Side-chain changes in a nanobody against growth inhibitor PemK

The target is the growth inhibitor PemK from Actinomycetes, or possibly one domain of it. Its sequence is: MNRGEIWTVAGSVYATKPRPAVIVQDDLFDATTSVTVAPISSALLDAPLMRIRIAGGDGRLSGLDHDSDVMIDKLTTVRRSNVHARVGRLTAEQVVEVERAMMAFLGLAR

The binder is a nanobody, which starts as: QVQLQESGGGLVQPGGSLRLSCAASGFTFSTYIMSWVRQAPGEGREWVSSINRRGTYSWYADSVKGRFTIARDNVKNTLYLLMDSLKSDDTAVYYCAKISMDDDGGVAYYWGQGTQVTVSS

Predicted structure:
């Protein structure tokens, strides 16, 4: 379970059922009992730096059925037991874009 | 109705091999991500492997990487798990799973009844 992987995740306070999410926790912290993720939604919103658009569809590395947003404004920490199945991953470029968005959202950008 | 029927489990010695099959019906198999999960006695379900719709990407748990191979036949509507170099820790009921994603980003899982794999020392 590494940063940039897309998994199905339960236990979010903002969702009543499992949903896809990207692992945003640094791989250095792989022994924690919980993991921090950014949920993914197919309800698209044009909000730069809070939403990172990723392509869906057949054959995409993301494993998503539809174009979707990574929700930077909804970072959530869950138990690792609530991370169920891997369905894809982000590209390296998308990981950088998510990292930059998190820094901006949290006021850490310089 | 979604139906998933696993088969191919059994008793095997350490270092042995098994091939699990999952016959799928009641849905358009080729349009869904499929996975294998397993459950050892007294434990929760553990994700083993996933394969994308076309079968061009596959992912494995670290515990099975290099030993297990997931495959799908979208003509026969069948999912496979080829298990090599089996260890006693692989003893579990193995479930075939369909992963459905809806428009609001929700996920639903559909499971078969499972097939028992026992690796005896």
């Amino acid at each position: 379970m590494n940063r940039g992987e897309i998994w199905t995740v339960a236990g979010s306070v903002y969702a009543t059922k499992p949903r896809p999410a990207v692992i945003v926790q640094d791989d250095l912290f792989d022994a924690t009992t919980s993991v921090t993720v950014a949920p993914i939604s197919s309800a698209l919103l044009d909000a730069p730096l809070m939403r990172i658009r990723i392509a869906g569809g057949d054959g995409r590395l993301s494993g998503l059925d539809h174009d979707s947003d990574v929700m930077i404004d909804k970072l959530t920490t869950v138990r690792r037991s609530n991370v169920h199945a891997r369905v894809g991953r982000l590209t390296a470029e998308q990981v950088v874009e998510v990292e930059r968005a998190m820094m901006a959202f949290l006021g850490l950008a310089r | 109705q979604v139906q998933l029927q696993e088969s191919g489990g059994g008793l095997v010695q350490p270092g042995g091999s098994l091939r699990l099959s999952c016959a799928a019906s009641g849905f358009t198999f080729s349009t869904y991500i499929m996975s294998w999960v397993r459950q050892a006695p007294g434990e929760g379900r553990e994700w083993v492997s996933s394969i994308n719709r076309r079968g061009t990407y596959s992912w494995y748990a670290d515990s099975v990487k290099g030993r297990f191979t997931i495959a799908r036949d979208n003509v026969k509507n069948t999912l496979y798990l080829l298990m090599d170099s089996l260890k006693s820790d692989d003893t579990a009921v193995y479930y075939c799973a369909k992963i459905s994603m809806d428009d609001d980003g929700g996920v639903a899982y559909y499971w078969g009844q499972g097939t028992q794999v026992t690796v005896s020392s």

The site on PemK combines strand residues (Trp7, Thr8, Pro18 to Pro20, Val87 to Arg89) with loops carrying Lys17, Ser42, Asp58, Leu61, Asp65 and His84 to Arg86. Numbering is sequential along each chain and follows no antibody scheme. None of these nanobodies has been made or assayed, so structures and outcomes alike are computed. Each candidate is built on the best design so far, the incumbent, and compared with it.

What Trp59Pro in the binder's CDR2 does, basically, is cut predicted binding sharply. The tryptophan lies against target Arg86, Val87 and Gly88, whereas the proline variant has no reliable placement. Proline removes a broad aromatic surface and restricts the backbone, and either could be responsible.

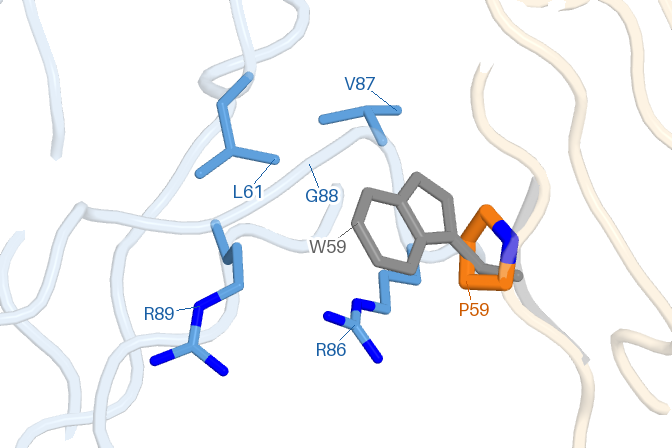
Trp59Pro laid onto the incumbent's pose near target Leu61 and Arg86 to Arg89, with the old side chain gray, the new one orange and target residues blue. Each close-up shows one of several predicted models, with close polar atoms joined by dashes; the discussion ignores those that don't recur across predictions.

Relative to the incumbent, Asp103Pro in CDR3 makes the modelled interaction much weaker. The backbone of Asp103 hydrogen bonds to target Ser42, and with proline no convincing complex emerges. Proline lacks an amide hydrogen and allows few backbone angles, so it probably disturbs the loop's shape.

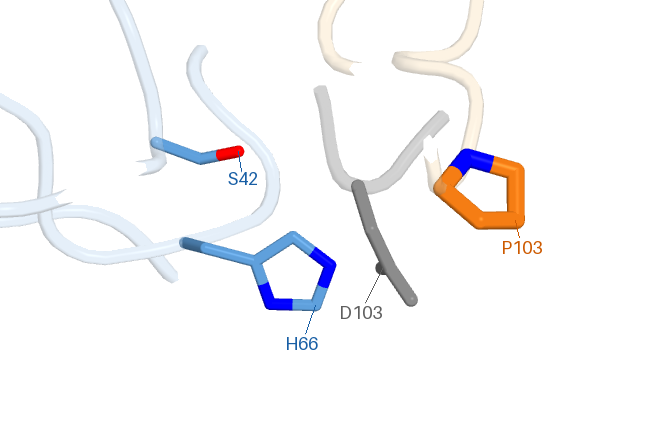
Asp103Pro beside target Ser42 and His66.

With Asn52Thr in CDR2, the incumbent is expected to remain by far the better binder. Asn52 has no persistent contact with PemK and the variant's position is uncertain, so contacts do not explain this result. The asparagine may help shape its own loop.

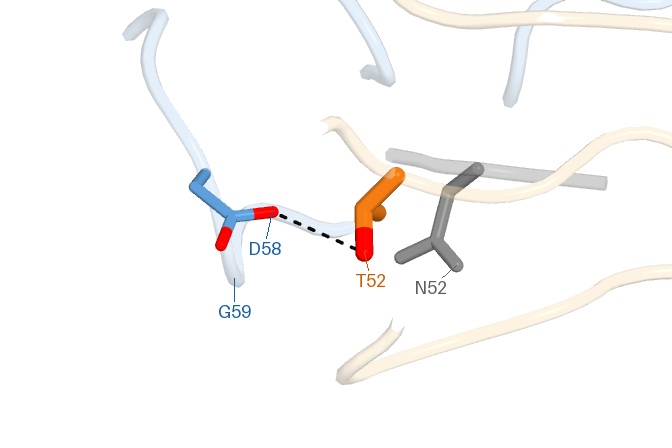
Asn52Thr near target Asp58 and Gly59.

Val107Tyr in CDR3 greatly reduces predicted binding. The valine nestles against target Thr8, Pro18 and Arg19 while its backbone hydrogen bonds to that of Pro18. The variant finds no clear binding mode, plausibly because tyrosine is too large for a place where the backbones meet.

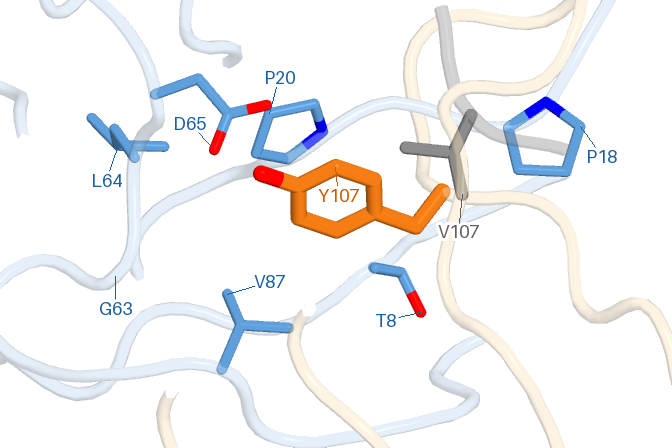
Val107Tyr laid onto the incumbent's pose, with target residues including Thr8, Pro18, Pro20 and Val87.

Against the incumbent, Tyr109Phe in CDR3 makes the computed interaction weaker. The tyrosine rests on target Thr8, Pro18 and His84 and hydrogen bonds to Thr8. Phenylalanine keeps the ring, yet the complex becomes uncertain, which suggests that the missing hydroxyl matters.

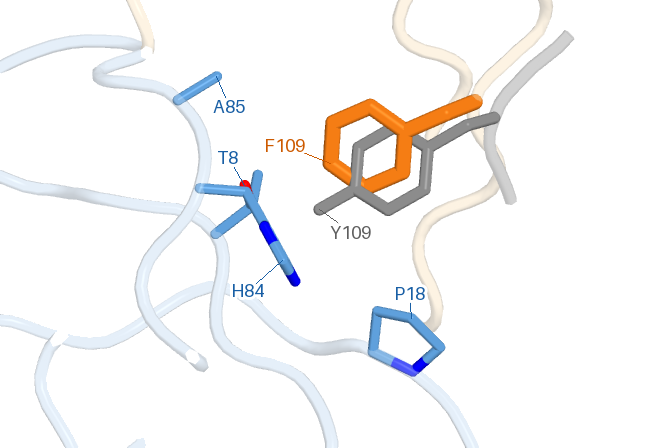
Tyr109Phe among target Thr8, Pro18, His84 and Ala85.

If Asp102Arg is made in CDR3, the incumbent is predicted to be much the better binder. Asp102 forms a salt bridge with target Lys17, and the variant cannot be placed with confidence. Reversing the charge presumably turns that attraction into repulsion.

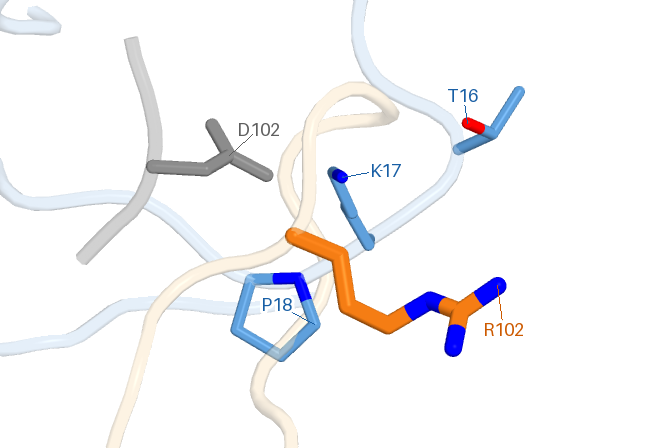
Asp102Arg laid onto the incumbent's pose beside target Thr16, Lys17 and Pro18.

What Met101Arg in CDR3 does is lower predicted binding steeply. Methionine touches the hydrophobic target residues Leu64 and Val87, while the arginine version has no dependable pose. The likely cost is burying a charge against a nonpolar patch.

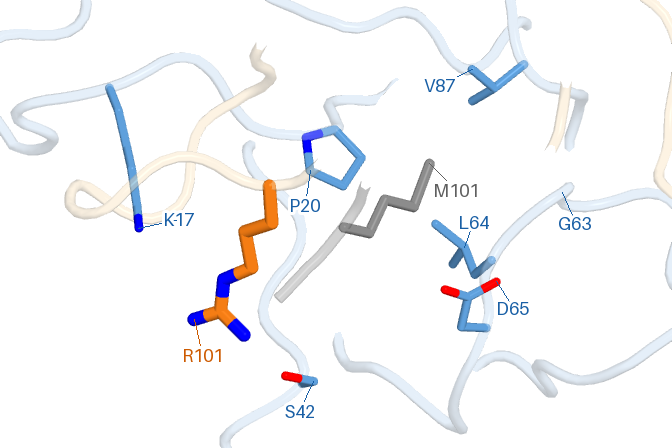
Met101Arg laid onto the incumbent's pose, with target residues including Pro20, Leu64, Asp65 and Val87.

Compared with the incumbent, Val107His leaves the modelled interaction far weaker. Valine's fit against target Thr8, Pro18 and Arg19 again gives way to an ill-defined complex. Histidine, like tyrosine, is larger and more polar than valine, so this CDR3 position seems to prefer something compact and nonpolar.

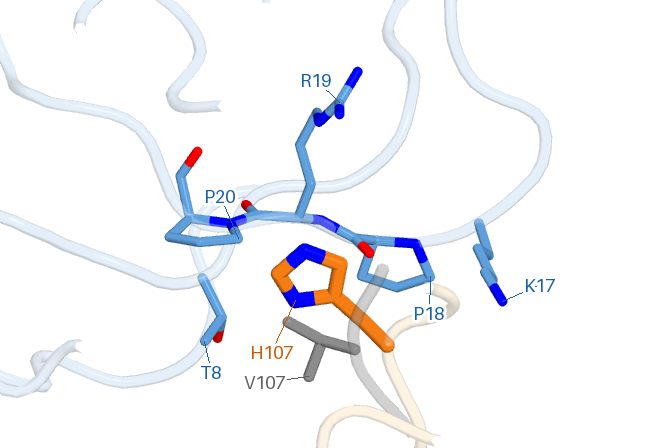
Val107His laid onto the incumbent's pose near target Thr8 and Lys17 to Pro20.

With Arg53Lys in CDR2, the incumbent is predicted to be outperformed by a wide margin. Arginine forms a salt bridge with target Asp65, and lysine keeps it while also reaching Asp58. The charge is unchanged, so the gain probably comes from geometry, with the smaller ammonium group fitting between the carboxylates. This candidate becomes the incumbent, and Lys53 is carried forward.

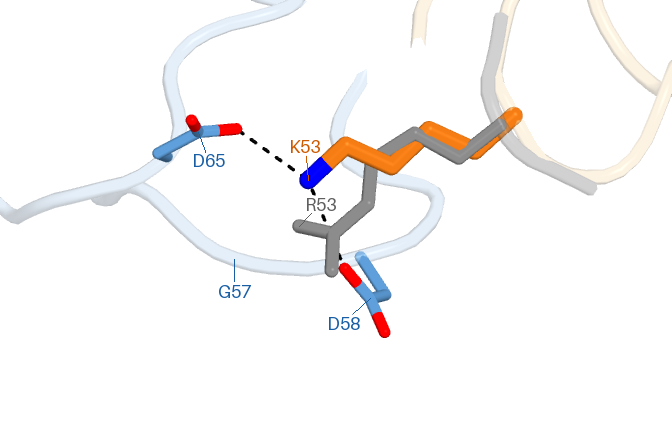
Arg53Lys with target Gly57, Asp58 and Asp65.

Asp104Ser in CDR3 sharply reduces computed binding. In the new incumbent, Asp104 pairs with target Lys17 and its backbone hydrogen bonds to Arg19. The serine variant has no settled placement. Losing negative charge near these basic residues is a reasonable explanation, though the loop's shape may also suffer.

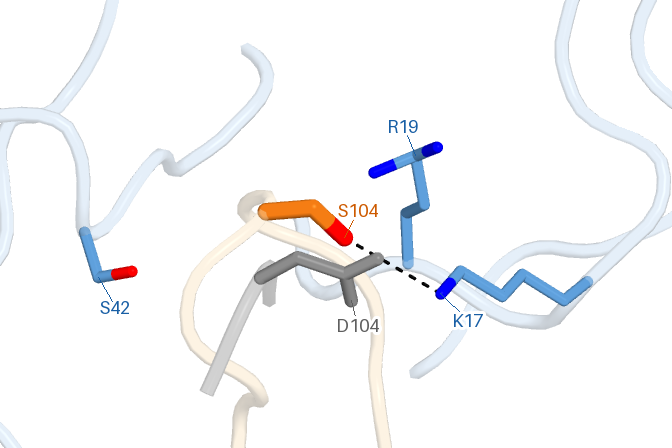
Asp104Ser near target Lys17, Arg19 and Ser42.

Relative to the Lys53 incumbent, a repeat of Tyr109Phe makes the predicted interaction much weaker. Here the tyrosine hydrogen bonds to target His84 as well as Thr8, and phenylalanine again leaves the pose unresolved. The larger penalty is consistent with a hydroxyl that now does more work.

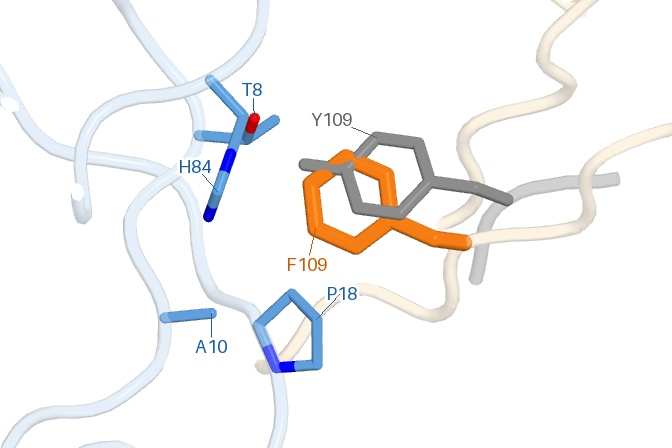
Tyr109Phe among target Thr8, Ala10, Pro18 and His84.

If Gly105Ala goes into CDR3, the incumbent is expected to bind far better than the candidate. The glycine backbone hydrogen bonds to target Arg19, and alanine yields no trustworthy complex. The turn may need angles that favor glycine, or may lack room for a methyl group.

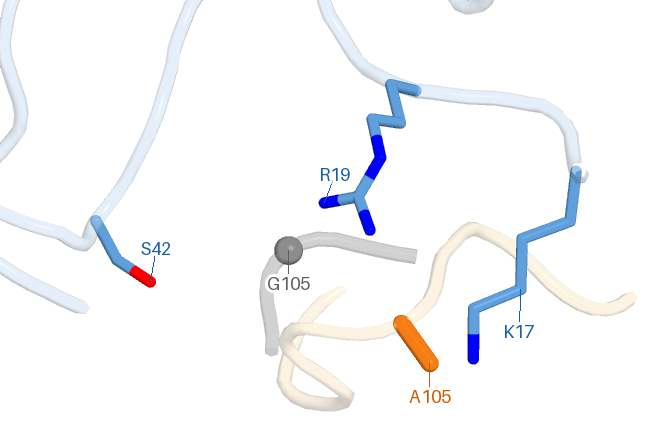
Gly105Ala laid onto the incumbent's pose near target Lys17, Arg19 and Ser42.

What Ile33Leu in CDR1 does, basically, is leave predicted binding as it was. Isoleucine touches target Gly63 and Val87, and leucine retains only Val87. A similar aliphatic side chain appears to serve about as well, and the incumbent keeps Ile33.

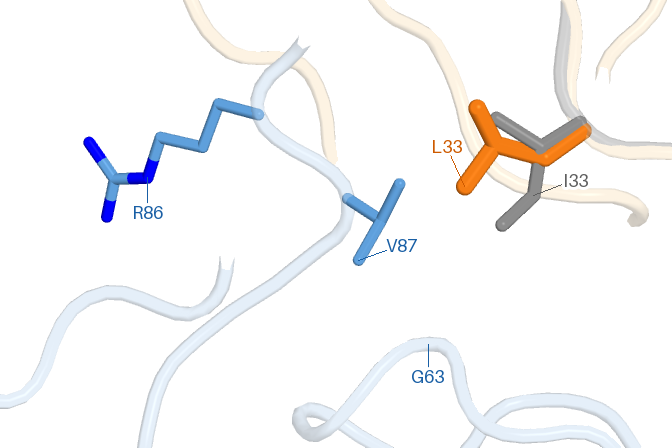
Ile33Leu beside target Gly63, Arg86 and Val87.

Set against the incumbent, Lys53Ser makes the computed interaction far weaker. Short, neutral serine cannot replace the salt bridges to target Asp58 and Asp65, and the binding mode becomes unclear. Taken with the arginine result, this suggests that the position needs reach and positive charge, with lysine the better fit.

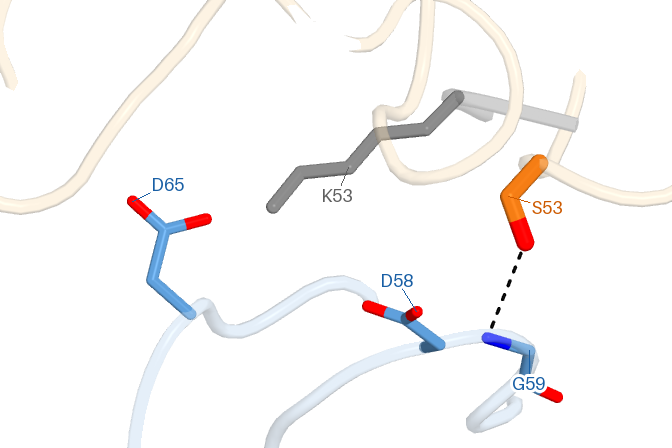
Lys53Ser with target Asp58, Gly59 and Asp65.

With Trp59Phe, the incumbent is predicted to be roughly matched. In the incumbent, the tryptophan spans target Leu61 and Arg86 to Arg89, while phenylalanine covers just Arg86, Val87 and Gly88. An aromatic ring over that central stretch, which proline cannot supply, seems to be enough. Trp59 stays.

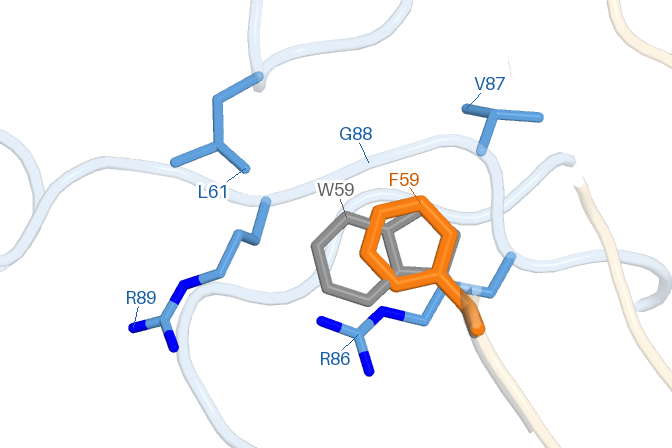
Trp59Phe against target Leu61 and Arg86 to Arg89.

Ala108Asp in CDR3 boosts predicted binding. Alanine makes no lasting contact with PemK, whereas aspartate forms a salt bridge with target Lys17. Binder Asp104 gives up its own bridge to that lysine, while Asp102 stays paired with it. The gain may therefore reflect a better-placed partner or more negative charge around Lys17. This candidate becomes the incumbent.

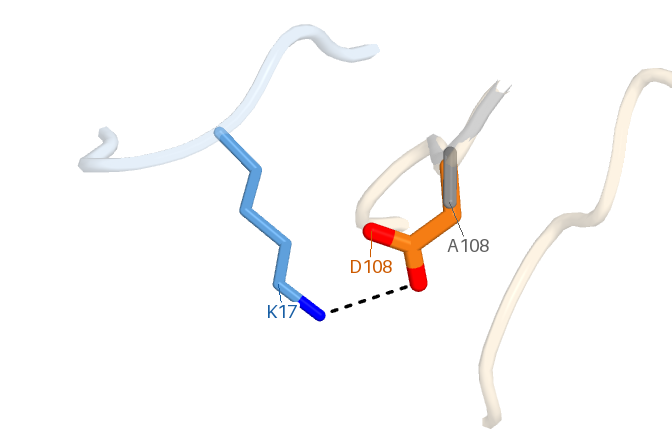
Ala108Asp beside target Lys17.

The best design overall carries Arg53Lys and Ala108Asp. It is predicted to bind far better than the starting nanobody, with moderate confidence in the modelled interface. Its sequence is: QVQLQESGGGLVQPGGSLRLSCAASGFTFSTYIMSWVRQAPGEGREWVSSINKRGTYSWYADSVKGRFTIARDNVKNTLYLLMDSLKSDDTAVYYCAKISMDDDGGVDYYWGQGTQVTVSS

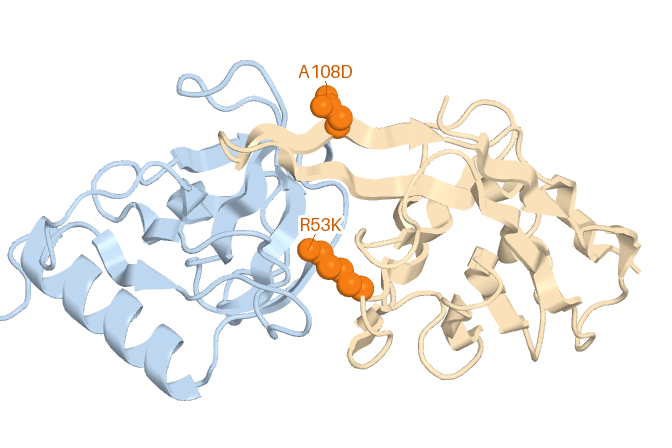
The whole final complex, with the target pale blue, the binder pale orange and the changed side chains, Lys53 and Asp108, as orange spheres.

For this target, the predictions favor complementary charges around a hydrophobic contact surface. Binder position 53 does best with lysine, facing target Asp58 and Asp65. CDR3 does best with aspartates at 102, 104 and 108, near target Lys17 and Arg19. Around target Val87, the binder is well served by tryptophan or phenylalanine at 59, isoleucine or leucine at 33, and methionine at 101. By target Thr8 and Pro18, the preference is for a compact Val107 and for Tyr109 with its hydroxyl. Binder Trp47, Ser50, Arg54 and Tyr57 also touch the target, but no candidate tests them.

The predictions argue against proline at binder positions 59 and 103, arginine at 101 and 102, bulky rings at 107, and trading the charge at 53 or 104 for serine. They also favor keeping Gly105 and Asn52, where even modest changes are computed to be costly, although Asn52 has no steady contact with the target in the starting model.